Q: The lone cysteine of small nuclear ribonucleoprotein Sm D2, from Saccharomyces cerevisiae, lies in a site built from helices, strands and loops. How should I read the variants of a 70-residue minibinder against it?

The target is: MSSQIIDRPKHELSRAELEELEEFEFKHGPMSLINDAMVTRTPVIISLRNNHKIIARVKAFDRHCNMVLENVKELWTEKKGKNVINRERFISKLFLRGDSVIVVLKTPVE

The starting binder is: SPVKEAANYLLREVDELEVKAEASNHPDKEDFKDGLKQVRRILLDIKKYGSDSAEVSSANLLYIRRQLNQ

This is the structural model for those sequences.
Amino acid sequence: MSSQIIDRPKHELSRAELEELEEFEFKHGPMSLINDAMVTRTPVIISLRNNHKIIARVKAFDRHCNMVLENVKELWTEKKGKNVINRERFISKLFLRGDSVIVVLKTPVE
Amino acid sequence: SPVKEAANYLLREVDELEVKAEASNHPDKEDFKDGLKQVRRILLDIKKYGSDSAEVSSANLLYIRRQLNQ
Repeated sequence: MSSQIIDRPKHELSRAELEELEEFEFKHGPMSLINDAMVTRTPVIISLRNNHKIIARVKAFDRHCNMVLENVKELWTEKKGKNVINRERFISKLFLRGDSVIVVLKTPVE
Repeated sequence: SPVKEAANYLLREVDELEVKAEASNHPDKEDFKDGLKQVRRILLDIKKYGSDSAEVSSANLLYIRRQLNQ
């Protein structure tokens, strides 16, 4: 897909151009990364809007990055005076809303 | 380093989108600018501490670009 389509207002796009945009968003958004992680059972690290990070295995996801996660480790920091304290907790199963997802990180398999 | 290269690519997108947001009349442009700052902070942290072989992507950048193109 040409970069012109991604940069143009959506209401100016034809139906065919909207279909191209949807395919581009699938390929260059986090869905391909999340799908690969799910298939290969590679944990993902997800940075959230509240500045927390989670490390988890993806069981299911949809096109909006809503995810069913398991074996979730949540990581964050708290400031106590001048000190920074690292916190963590374990969550066995979590439904994560896609609108809270900022960045997804995955290590490649092999 | 592949993760540093991917983070640098995304940081260039952050720079580009910050310019577009500043020029925009979108009613949520300040929220978009704040979101871009958050993405930048995360990407810089990934460059500093991330694994060399990691892959990185951001749903927030794609969303913001689409909103600013409306």

A: Every structure and outcome here reflects a computational prediction of the interface rather than a laboratory measurement. Each variant is made from the baseline, the best design so far, and compared with it. The starting binder has no reliably predicted position on the target.

Q: What is the impact of S58→N and L62→H on predicted binding strength?

A: It decreases. The binder gains an amide in a loop and a more polar side chain in its third helix. Neither design docks convincingly, so contacts cannot explain the decline.

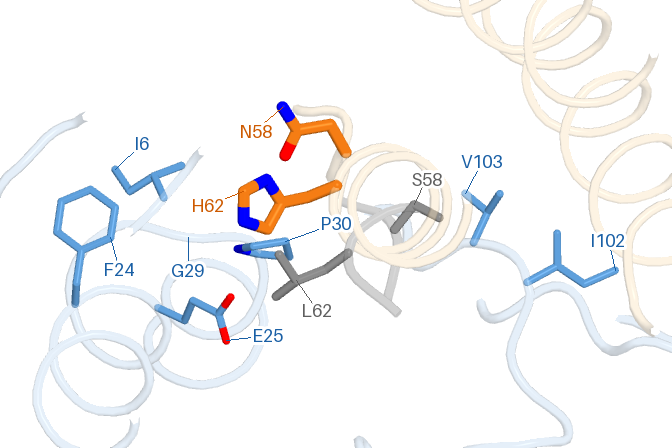
S58→N and L62→H near target P30, I102 and V103, with old side chains gray, new ones orange and target residues blue. Throughout, dashed lines are the polar contacts of just the one model drawn; the text counts only contacts that most of the models share.

Q: Is predicted binding lost with Q70→I?

A: Yes, it declines, and the start remains the baseline. The binder's terminal residue turns from polar to hydrophobic, but without a dependable pose the reason is unclear.

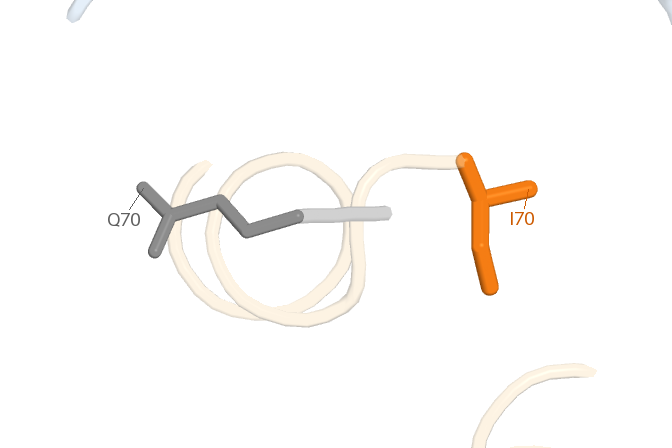
Q70→I, with the old binder overlaid on the new pose and no target residue close enough to draw.

Q: If we introduce S57→F and N69→E, should we expect improvement?

A: Yes, improvement is expected, and this becomes the baseline. F57, on the binder's strand, rests against target P30, M31, L33, I34, C65 and V104, and forms a backbone hydrogen bond with V104. Binder E69, in the third helix, makes no lasting contact. An aromatic ring covering a hydrophobic patch is a plausible explanation, though the substitutions arrive together.

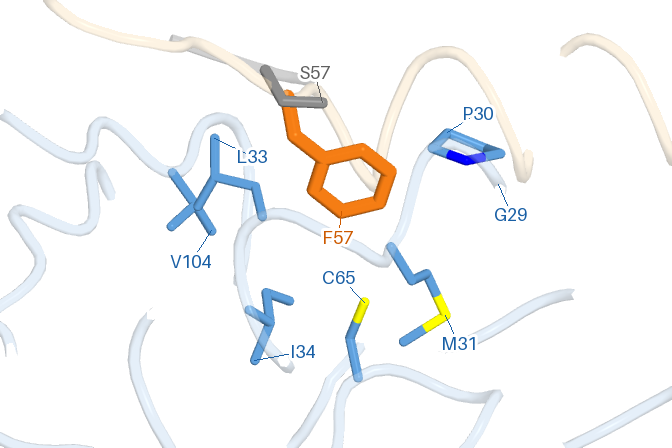
S57→F beside target P30, M31, L33, I34, C65 and V104.

Q: Does the variant with A54→D, F57→D and N60→M lose affinity?

A: Yes, predicted affinity falls sharply. In the baseline, binder A54 touches target L105 and T107 from a loop, binder F57 covers the hydrophobic patch, and binder N60 meets target I102. The variant has no trustworthy pose, perhaps because two carboxylates would face largely nonpolar surface.

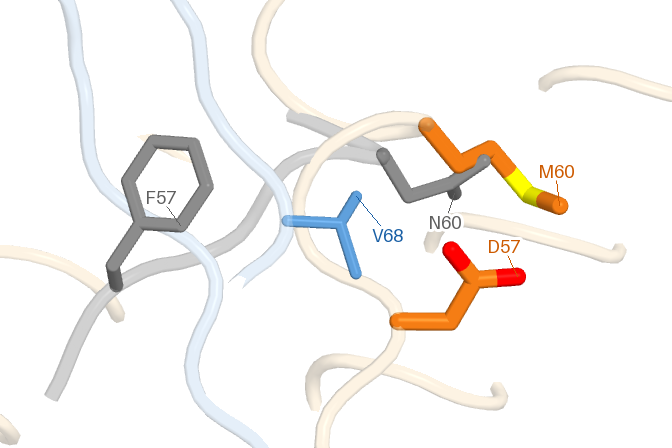
F57→D and N60→M with target V68, the old binder overlaid on the new pose.

Q: How do V56→W and S58→F affect binding strength?

A: Predicted strength decreases greatly. Binder V56 normally lies against target L105, while binder S58 hydrogen-bonds to the backbone of target I102. Two large rings may crowd this stretch, and phenylalanine has no hydroxyl to offer. The binder's placement becomes uncertain.

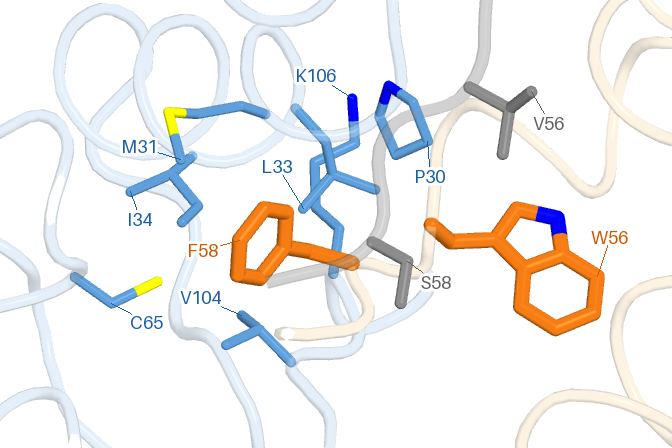
V56→W and S58→F with target P30, L33, V104 and K106, the old binder overlaid on the new pose.

Q: Is binding lost with R41→K, I46→Y and A59→P?

A: Yes, predicted binding declines. In the baseline's second helix, R41 hydrogen-bonds to target N51 and I46 touches target L105. Binder A59, in the third helix, contacts target C65 and V101 and shares a backbone hydrogen bond with I102. No clear pose survives, and the loss cannot be assigned to one substitution.

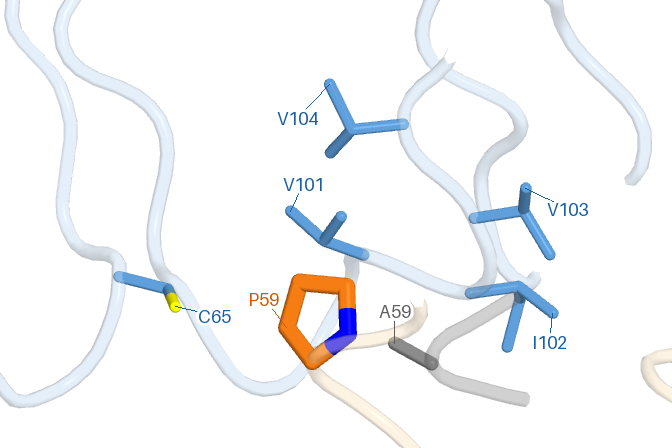
A59→P near target C65 and V101 through V104.

Q: If we introduce F57→S alone, should the binder improve?

A: No, expect a decline. Serine replaces the ring spanning the patch around target L33 and I34, and docking becomes unreliable. This isolates the phenylalanine as helpful in this baseline, probably through hydrophobic burial.

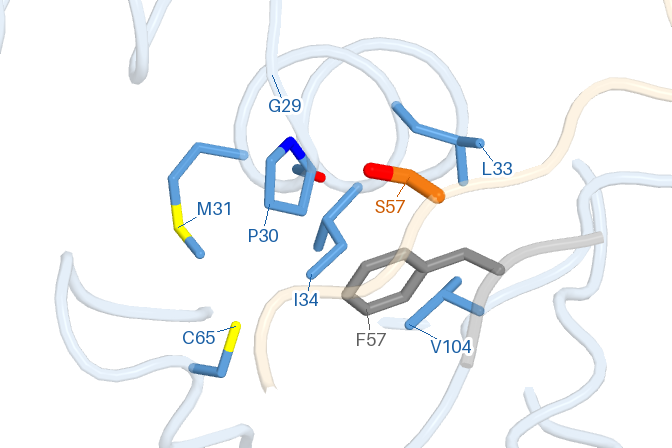
F57→S beside target P30, M31, L33, I34, C65 and V104.

Q: Does the A59→F variant lose affinity?

A: Yes, a large loss is predicted. The binder's alanine sits against target C65 and V101, where a phenyl ring may not fit. The variant has no settled pose to confirm that.

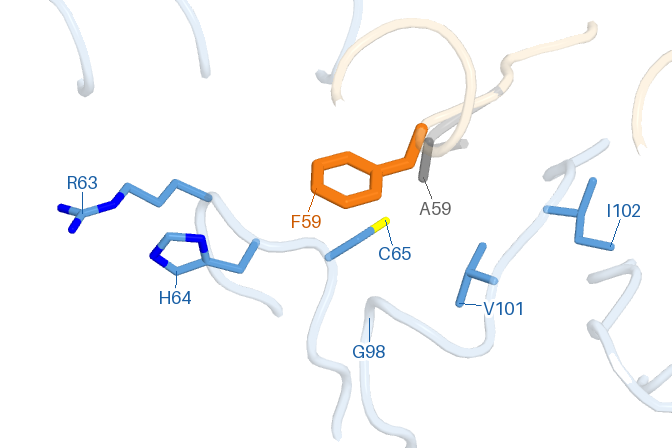
A59→F near target H64, C65, V101 and I102.

Q: What do V39→I, F57→S and N60→R together do to binding strength?

A: Predicted strength increases greatly, giving a new baseline. Binder S57 keeps the backbone bond to target V104 but packs only against P30. Binder I39, in the second helix, merely grazes target I102, where valine packs in the previous baseline. Binder R60 retains contact with I102 while bringing its positive charge near target R49. Binder A59 shifts to target P30, giving up C65, V101 and its bond to I102.

These contacts do not explain the gain. Since F57→S alone is unfavorable, one or both of the other substitutions appear to compensate.

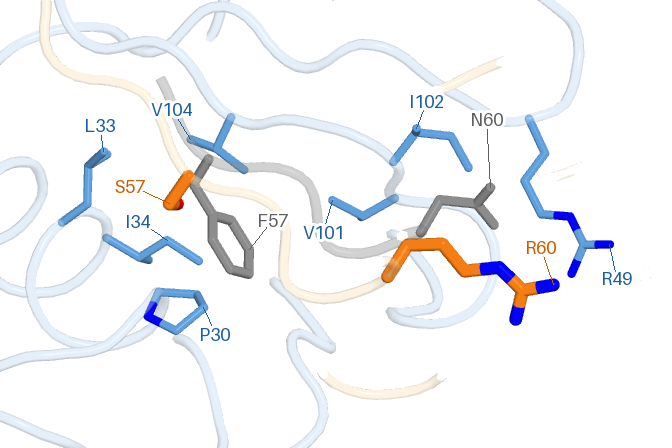
F57→S and N60→R with target P30, R49, I102 and V104.

Q: Is binding lost with E55→D, S58→W and R60→F?

A: Yes, modelled binding declines steeply. E55, on the binder's strand, holds target K106 through both a backbone hydrogen bond and a salt bridge. Aspartate has less reach, tryptophan may obstruct the approach to target I102, and phenylalanine removes a charge near target R49. With no credible pose, their effects cannot be separated.

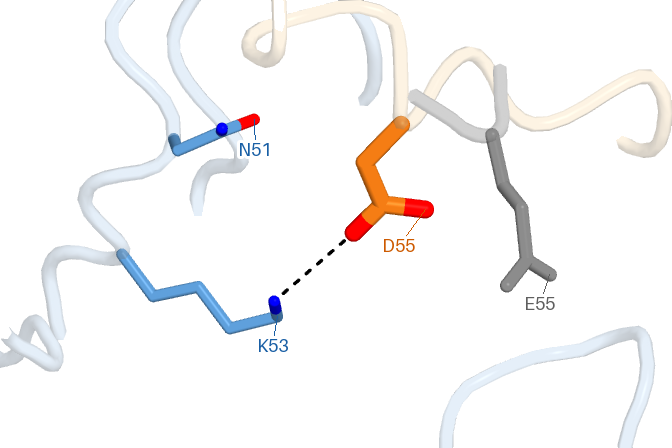
E55→D with target N51 and K53, the old binder overlaid on the new pose.

Q: Should we expect improvement from Q38→E and D52→S?

A: No, expect a large decline. Q38, in the binder's second helix, hydrogen-bonds to target N51 and the backbone of L48 and R49, and packs against R49 and I102. Binder D52, in a loop, has no stable partner. Glutamate cannot donate hydrogen bonds as an amide does, which may be why the pose becomes uncertain.

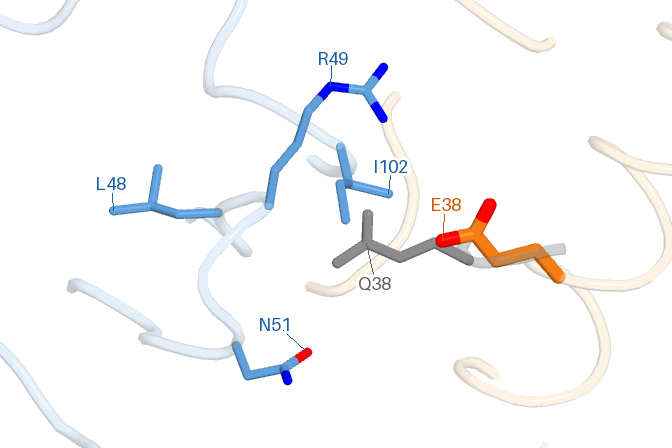
Q38→E among target L48, R49, N51 and I102.

Q: Does the variant with D31→V and Q38→L lose affinity?

A: Yes, much predicted affinity is lost. V31, in the binder's second helix, cannot keep aspartate's salt bridge to target R49. Binder L38 still touches target I102 but loses glutamine's hydrogen bonds. Packing also shifts elsewhere, with binder I46 leaving target L105. The region around target R49 seems to need polar partners.

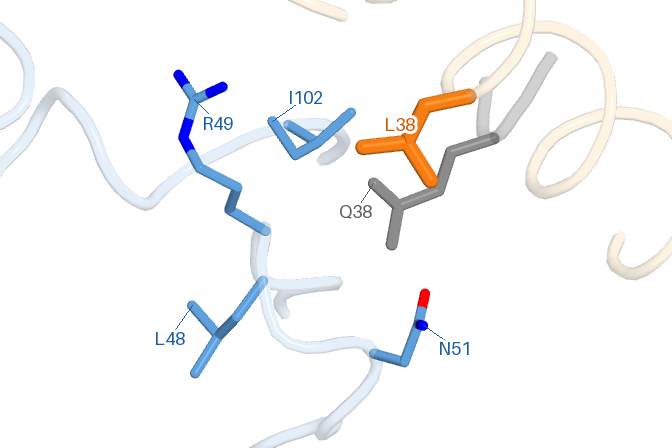
Q38→L among target L48, R49, N51 and I102.

Q: What is the impact of S53→E and R60→F?

A: Predicted binding strength decreases slightly. Binder E53 keeps its loop's contact with target P108 but sits near the similarly charged E110. Binder F60 packs against target R49 and I102, removing the pairing of positive charges. One repulsion may be traded for another. Binder Q38 also swaps its bond to the target's L48 backbone for another to R49.

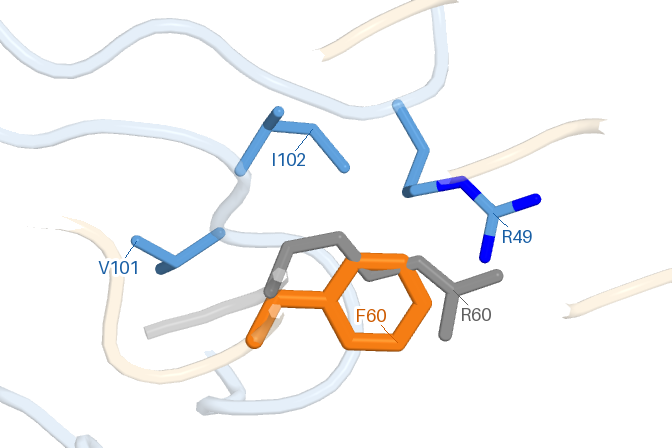
R60→F beside target R49, V101 and I102.

Q: Is binding lost with A54→Y and E55→W?

A: Yes, computed binding declines severely, and no dependable pose remains. Tyrosine may be too bulky where binder A54 meets target L105, and tryptophan cannot reproduce the salt bridge to target K106.

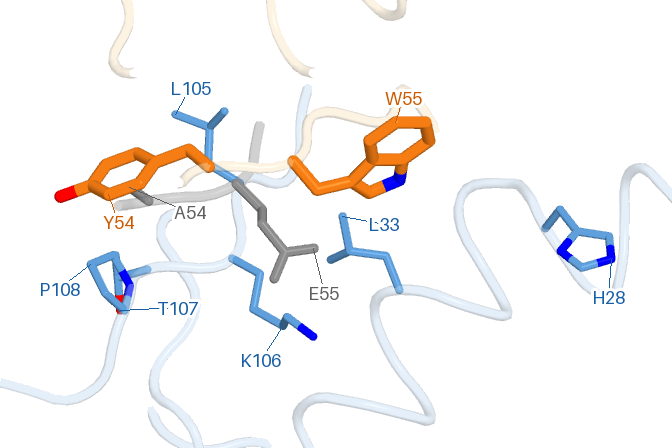
A54→Y and E55→W near target L105, K106, T107 and P108.

Q: If we introduce E55→W, S58→W and R60→S, should the binder improve?

A: No, expect a large decline. The binder gives up the carboxylate facing target K106, the small serine bonded to target I102 and the long side chain resting on that isoleucine. Any of these losses could account for its unresolved placement.

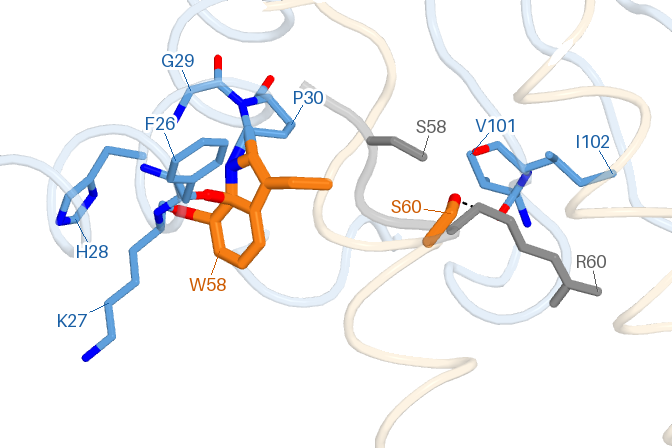
S58→W and R60→S with target H28, P30, V101 and I102, the old binder overlaid on the new pose.

Q: Does the variant with A59→P alone lose affinity?

A: No, it gains predicted affinity and becomes the baseline. Where alanine touches only target P30, binder P59 also reaches target C65, V101 and V104. Its compact ring probably fills the space, and proline often suits the beginning of a helix.

The earlier variant containing A59→P carries two other substitutions, and starts from a baseline where A59 has a backbone bond to target I102. Proline lacks a backbone NH and might disrupt that bond, which is already absent here. Either difference could explain the contrast.

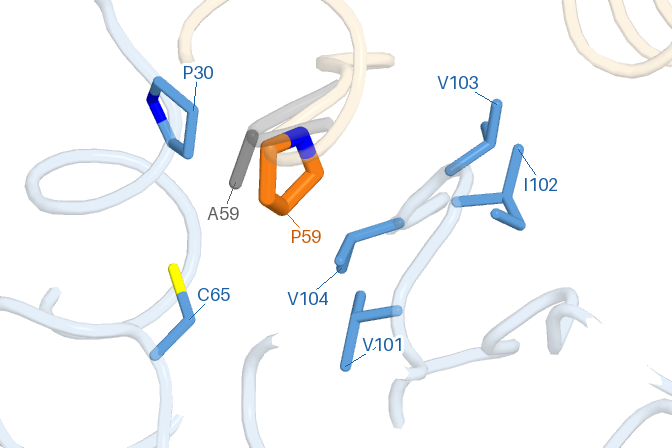
A59→P with target P30, C65, V101 and V104, the old binder overlaid on the new pose.

Q: Which design ranks highest overall?

A: That one, which is predicted to be far better than the start. It carries V39→I, A59→P, N60→R and N69→E, with position 57 back at serine.

Its sequence is: SPVKEAANYLLREVDELEVKAEASNHPDKEDFKDGLKQIRRILLDIKKYGSDSAEVSSPRLLYIRRQLEQ

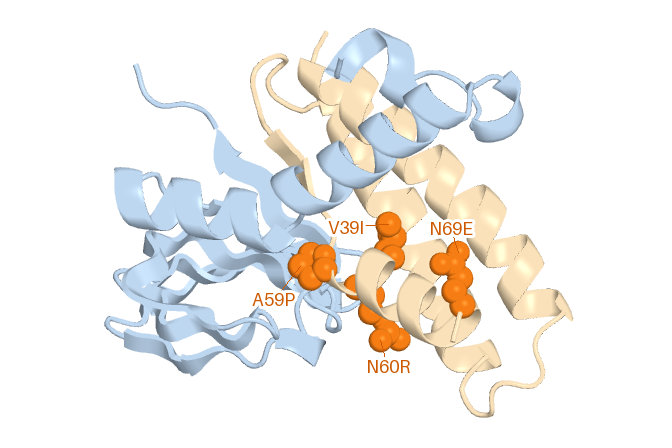
The whole complex, with the target pale blue, the binder pale orange and side chains that differ from the start as orange spheres.

Q: What does this target want from a binder?

A: The predictions favor a short binder strand whose backbone pairs with target K106 and V104 through positions 55 and 57, with glutamate at 55 adding a salt bridge. Modest hydrophobic side chains surround it: binder I46, A54 and V56 against target L105, and binder I42 against target I102 and V103.

They also favor serine at binder position 58 and, in the best design's setting, proline at 59 against target P30 and C65. Phenylalanine at 57 helps in one background, but serine serves when I39 and R60 accompany it. Around target R49 and N51, the preferred binder partners are polar: an acid at 31, glutamine at 38 and arginine at 41.

The predictions disfavor phenylalanine at binder position 59, along with combinations that put large rings at 54, 55, 56 or 58, place acids at 54 and 57, or remove the amide at 38.